Client: The target is a Pseudomonas protein containing a phage tail assembly chaperone-like domain, and this sequence may cover just one domain: MIVYSFNPESMEFVGIADAFESPLEPGVFLLPANSTEVAPPDFDSATQICTFNGTDWALTDRPLPEPDPVKTPEEIHAEKVSALLNGRVQLLYSSDWMIIRHQDELLAGATPTLTAAKLTAALDYRQALRDLPTADGFPECSMPVLVWPTSP

The starting design is a 69-residue minibinder: SNYNTDFYNRVKQLFKDGGDKMSDEEIREELYEIVEELIEEYGLEDTDEEIDAQVDQGVLMIRLEASLR

Computed backbone of the complex, before any changes:
Amino acid sequence: MIVYSFNPESMEFVGIADAFESPLEPGVFLLPANSTEVAPPDFDSATQICTFNGTDWALTDRPLPEPDPVKTPEEIHAEKVSALLNGRVQLLYSSDWMIIRHQDELLAGATPTLTAAKLTAALDYRQALRDLPTADGFPECSMPVLVWPTSP
Amino acid sequence: SNYNTDFYNRVKQLFKDGGDKMSDEEIREELYEIVEELIEEYGLEDTDEEIDAQVDQGVLMIRLEASLR
């Protein structure tokens, strides 16, 4: 005997199954859980949802997939600001060693590893990073770049 | 000035060539080769740490450009 199964939480039609005849009671069929003998109407599962209400089937339109959101100019601007500020934090962090090592070397009485010209470049670079939020054209400006002076 | 311009042009080219789909380690290997080529070309004597700093900036520029797409 053909029966029609539904999901127990959503009540949505899930498929067709067979009910088996009782071995103890001829002509009596054992219905699987969450099934009905009521046939659903013909429907297009791509565009419609078919649900069982306990007595009959109902069709509703399946919601269309939401398109990917189109970013507003304000969202694009905020993303540029965030990208530059996050990059600034990372570049300041990754360049901390230039200053810390130089200071440690001076305190230890060692010859600094960075030349004076390279130290000045590192300081200027880090200052440009700190000033980035007030730079002309922010956030449309370029990220400050490290410019090592040419070696002698 | 030409070293720095050449380096950052090579970084932009690496991004165009699919660098945004590479791992950070793969990007670092490519940038290390680029920096070493340019150091030799321009006769520079940067230390290993100075080279690492340049490579780190290149990696971040690629990631920044990818995030703005």

What is the site like?

Consultant: It combines a helical surface, including target Ala83, Leu91, Trp97 and Tyr125, with a largely hydrophobic loop from Met143 to Thr150. Target Arg101 and Lys118 add positive charge. The binder meets it mainly through helix 3, helped by the preceding loop and helix 1. All structures and effects on binding described here are computed rather than measured.

Client: Binder Leu64, in helix 3, rests against target Ala83, Leu84 and Met143. What does leucine 64 to lysine do?

Consultant: The mutant is predicted to bind far worse than the starting design. It has no reliable placement on the target, so its contacts are unknown. A charged side chain probably suits this nonpolar patch poorly.

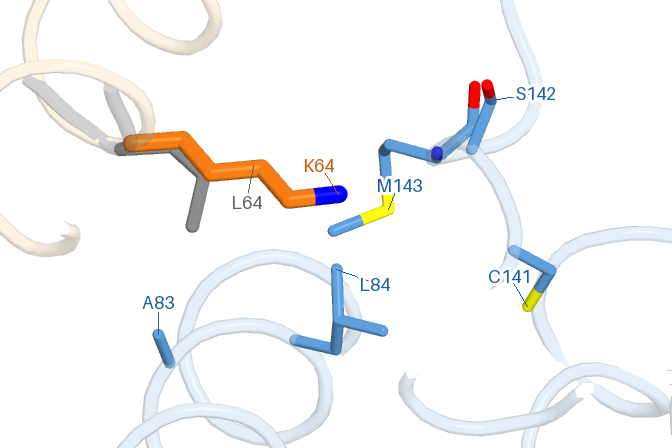
Leucine 64 to lysine, overlaid on the earlier pose, with the old side chain gray, the new one orange, and target residues including Ala83, Leu84 and Met143 blue. Only one of the repeated predictions is pictured each time, with dashes for its possible hydrogen bonds; the text goes by what most predictions agree on, which may be fewer bonds.

Client: Binder Glu50, in helix 3, touches target Leu114, forms a salt bridge with Lys118, and meets Trp148 through packing and a backbone hydrogen bond. What about glutamate 50 to methionine?

Consultant: That is predicted to diminish binding greatly, and no dependable complex emerges. Methionine offers a long side chain but no charge, so losing the salt bridge is a plausible cause.

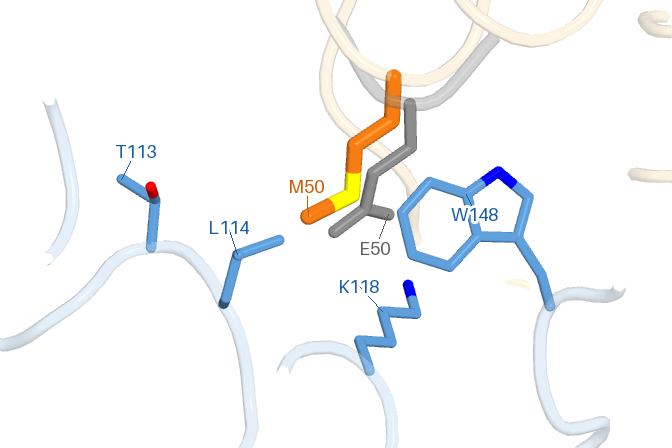
Glutamate 50 to methionine, beside target Leu114, Lys118 and Trp148.

Client: And glutamate 50 to isoleucine, among those same neighbors?

Consultant: It too is a far poorer predicted binder, with an uncertain pose. Both hydrophobic replacements remove the carboxylate, which suggests that packing alone cannot replace the pairing with target Lys118.

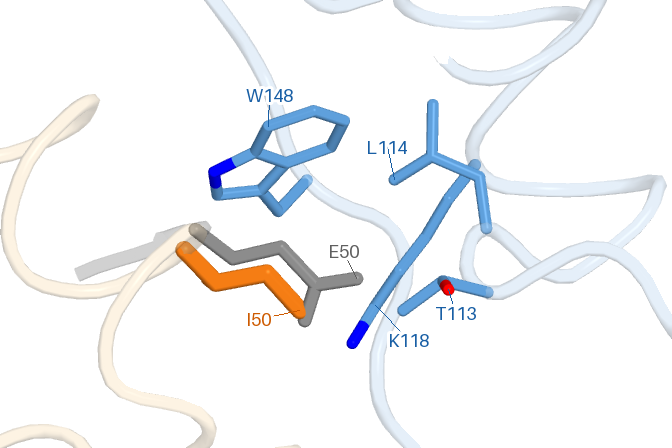
Glutamate 50 to isoleucine, overlaid on the earlier pose near target Leu114, Lys118 and Trp148.

Client: Glu45, in the binder's loop, only grazes target Lys118. How does glutamate 45 to arginine fare?

Consultant: It is predicted to be very damaging, leaving the binder's position unresolved. So faint a contact doesn't explain that, though reversing the charge near a lysine might introduce repulsion.

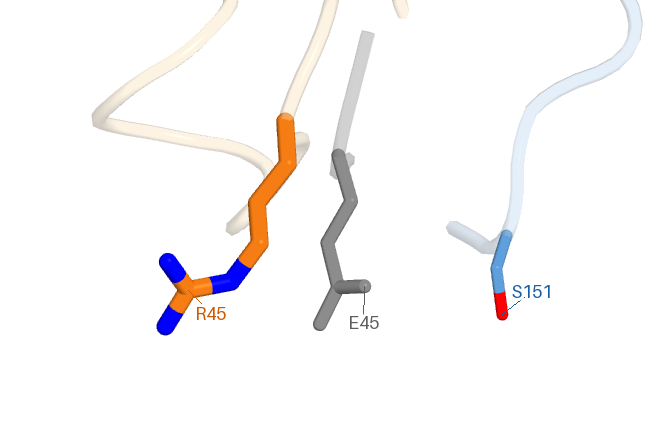
Glutamate 45 to arginine, with target Ser151.

Client: At the end of binder helix 3, Ser67 brushes target Ala83, while Leu68 lies against target Lys80 and Ala83. What if serine 67 to arginine comes with leucine 68 to alanine?

Consultant: The pair is predicted to bind much worse and cannot be placed with confidence. Alanine may give up useful packing, or arginine may fit poorly, but their effects cannot be separated.

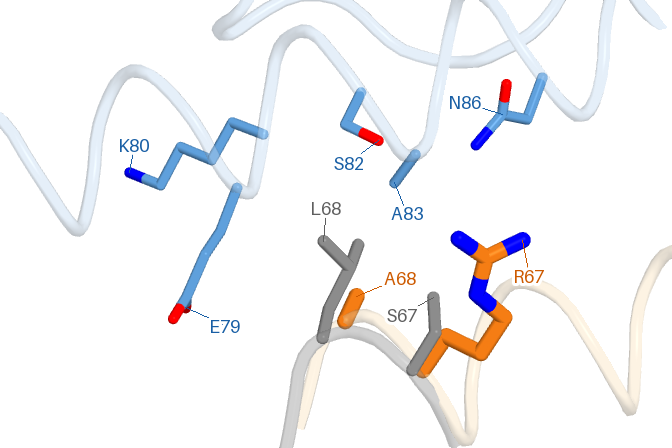
Serine 67 to arginine and leucine 68 to alanine, near target Glu79, Lys80 and Ala83.

Client: Binder Leu60, midway along helix 3, covers target Gly87 and Leu91. What follows from leucine 60 to lysine?

Consultant: A far poorer predicted binder, with no trustworthy pose. Glycine leaves room on a helix for a partner's nonpolar side chain, and burying a charge there is probably costly.

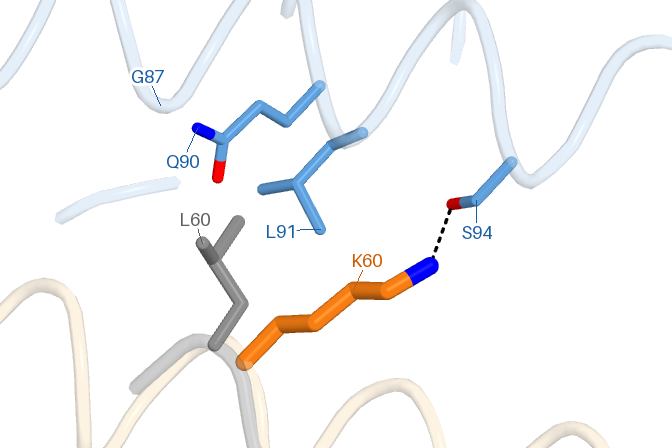
Leucine 60 to lysine, facing target Gly87, Gln90, Leu91 and Ser94.

Client: Binder Ala53, also in helix 3, just reaches target Trp97, Met98, Leu146 and Trp148. What about alanine 53 to histidine?

Consultant: This is predicted to boost binding, and the mutant becomes the best design so far. His53 hydrogen-bonds to target Ser94 and Tyr125 and also nestles against Ser95 and Met98. Its ring seems to fill spare room while satisfying polar groups.

Elsewhere, binder Leu60 gains contact with target Met143, and binder Leu68 leaves target Ala83. Binder Tyr8 and Gln57 lose their hydrogen bonds to the target's Leu146 backbone and Tyr125, respectively.

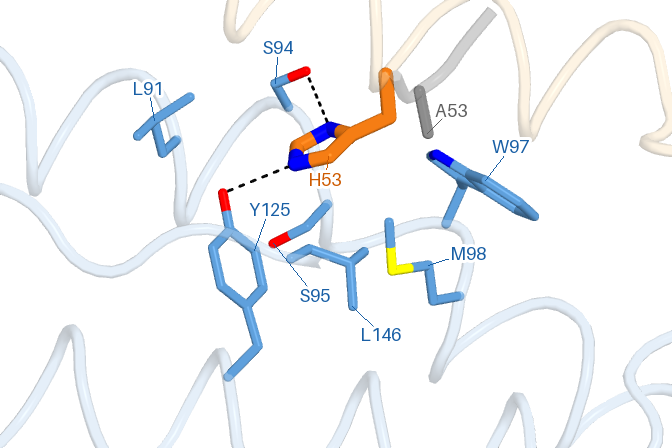
Alanine 53 to histidine, among target Ser94, Ser95, Met98 and Tyr125.

Client: With binder His53 now bonded to target Ser94 and Tyr125, what does histidine 53 to glutamate do?

Consultant: It is predicted to bind far worse than the best design so far, and its contacts cannot be read reliably. Glutamate can accept hydrogen bonds, but it lacks the ring and likely pays a price for carrying charge into a sheltered spot.

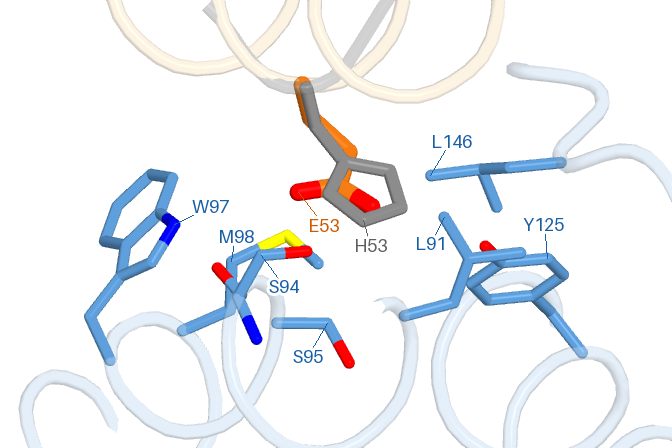
Histidine 53 to glutamate, with target Ser94, Trp97, Met98 and Tyr125.

Client: Asn4, in binder helix 1, touches target Val147. Gln57, in binder helix 3, lies against target Leu146 and hydrogen-bonds to its backbone. How about asparagine 4 to tyrosine with glutamine 57 to aspartate?

Consultant: Together they are predicted to diminish binding sharply, with no convincing arrangement of the chains. The shorter aspartate may fail to reach that backbone, although tyrosine's bulk could also be responsible.

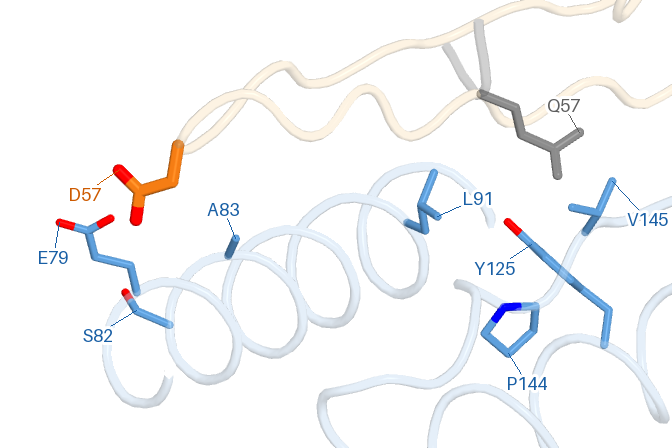
Glutamine 57 to aspartate, overlaid on the earlier pose with target Tyr125, Pro144 and Val145.

Client: Suppose histidine 53 to isoleucine accompanies leucine 64 to aspartate, changing the partners of target Ser94 and Tyr125 and of the patch around Met143?

Consultant: That mutant is a much poorer predicted binder, and its placement is unclear. Isoleucine cannot make histidine's hydrogen bonds, and aspartate, like lysine earlier, brings charge to a nonpolar patch. Either could account for the result.

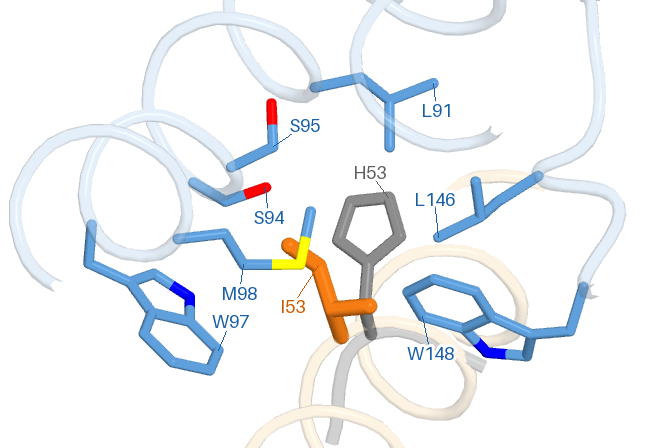
Histidine 53 to isoleucine, near target Ser94, Trp97, Met98 and Trp148.

Client: Binder Ser67 now lightly touches target Glu79 and Ala83. What happens with serine 67 to aspartate?

Consultant: It is predicted to be tolerated, with binding about the same, and is not carried forward. Asp67 makes no lasting target contact, so this position probably contributes little.

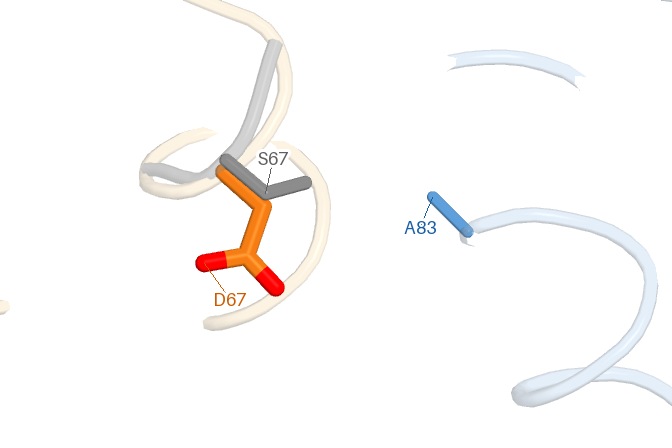
Serine 67 to aspartate, beside target Ala83.

Client: In helix 3, binder Asp56 hydrogen-bonds to target Ser94, and binder Leu68 leans on target Lys80. What about aspartate 56 to glutamine plus leucine 68 to phenylalanine?

Consultant: The combination is predicted to be very damaging. Gln56 bonds to target Gln90 instead, and Phe68 touches target Lys80 and Leu84. Binder His53 and Gln57 also gain contacts, but binder Leu44 loses target Thr150, binder Asp46 its salt bridge to target Lys118, and binder Glu50 its contact with target Leu114. Those losses around the binder's loop may outweigh the gains, though neither substitution can be singled out.

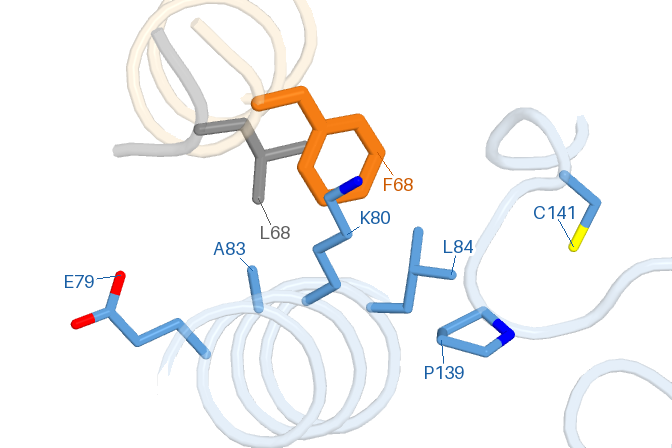
Leucine 68 to phenylalanine, near target Lys80, Ala83 and Leu84.

Client: And serine 67 to threonine, at that light contact with target Glu79 and Ala83?

Consultant: Predicted binding is essentially unchanged, so serine stays. Thr67 only skims target Ala83, again suggesting a peripheral position.

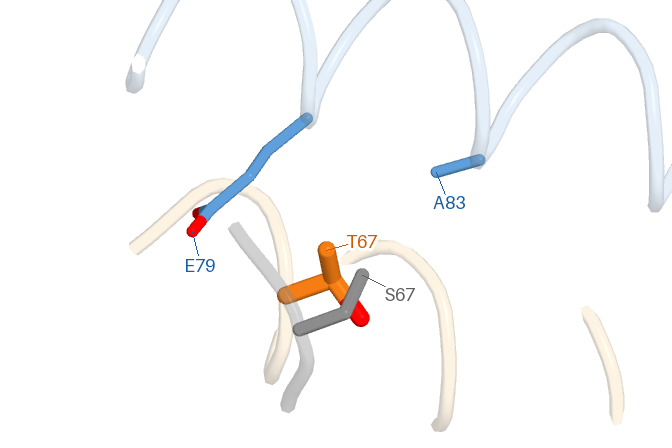
Serine 67 to threonine, with target Glu79 and Ala83.

Client: Asp46, in the binder's loop, pairs with target Lys118, while Gln54, in binder helix 3, rests on target Trp148. What do aspartate 46 to tyrosine and glutamine 54 to methionine do together?

Consultant: They are predicted to be advantageous, and both join His53 in the best design so far. Tyr46 trades the salt bridge for packing against target Lys118 and Trp148, and Met54 keeps the contact with that tryptophan. Binder Gln57 regains its hydrogen bond to target Tyr125. More nonpolar cover around the tryptophan is a likely reason, but the credit belongs to the pair.

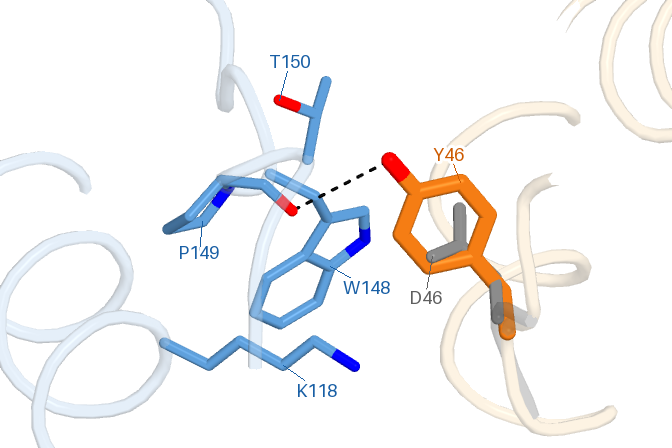
Aspartate 46 to tyrosine, beside target Lys118, Trp148, Pro149 and Thr150.

Client: Binder Glu49, early in helix 3, lies against target Trp97 and forms a salt bridge with Arg101. How does glutamate 49 to valine fare?

Consultant: It is predicted to bind far worse. Val49 still touches target Trp97 but loses Arg101. Binder Glu50 also loses its backbone hydrogen bond to target Trp148, while binder Asp56 gains a bond to target Ser94. The salt bridge may help hold this end of the helix in place.

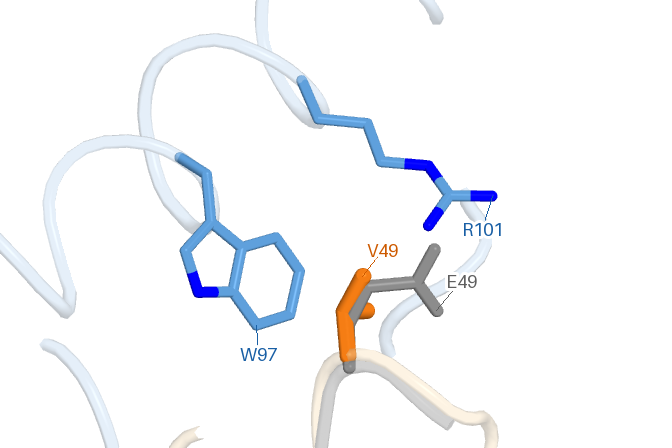
Glutamate 49 to valine, facing target Trp97 and Arg101.

Client: What about asparagine 4 to proline, where binder helix 1 meets target Val147?

Consultant: This mutant is a better predicted binder and becomes the best design so far. Pro4 keeps the contact with target Val147. Binder Tyr3 and Tyr46 gain hydrogen bonds to the target's Trp148 backbone, and Tyr3 also meets target Thr150, though binder Leu64 loses target Leu84. Proline restricts the backbone and is often accepted at the start of a helix, so it may position the neighboring tyrosine.

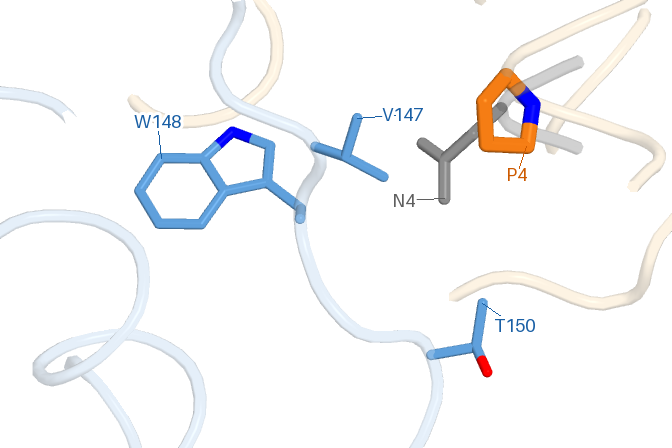
Asparagine 4 to proline, near target Val147, Trp148 and Thr150.

Client: Which design is best overall?

Consultant: That one, which combines asparagine 4 to proline, aspartate 46 to tyrosine, alanine 53 to histidine and glutamine 54 to methionine. It is predicted to bind far better than the starting design, with a confidently modelled interface.

Its sequence is: SNYPTDFYNRVKQLFKDGGDKMSDEEIREELYEIVEELIEEYGLEYTDEEIDHMVDQGVLMIRLEASLR

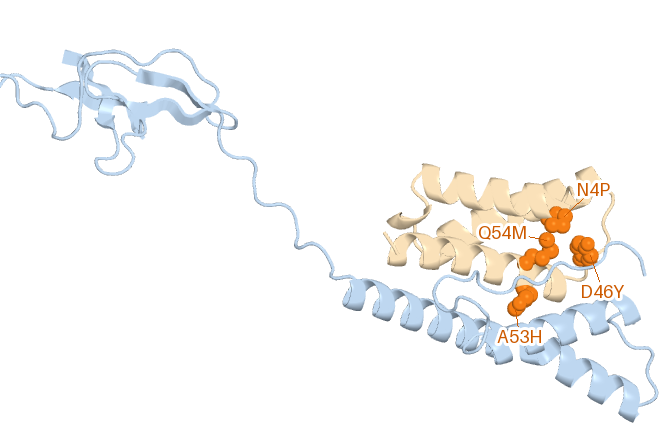
The whole final complex, with the target pale blue, the binder pale orange, and side chains that differ from the start as orange spheres.

Client: What does this target want from a binder?

Consultant: The predictions favor a helix 3 whose chemistry changes along its length. At its start, binder Glu49 and Glu50 pair with target Arg101 and Lys118. In the middle, binder His53 supplies a ring that bonds to target Ser94 and Tyr125, while binder Gln57 reaches the target's Leu146 backbone. Farther along, binder Leu60 and Leu64 cover the nonpolar surface around target Ala83, Leu91 and Met143.

Along the target's loop, they favor binder Tyr46 and Met54 together around target Trp148, with binder Pro4 and Tyr3 alongside. Binder position 67 accepts serine, threonine or aspartate. They argue against hydrophobic replacements at binder positions 49 and 50, arginine at 45, glutamate at 53, and charge at 60 or 64.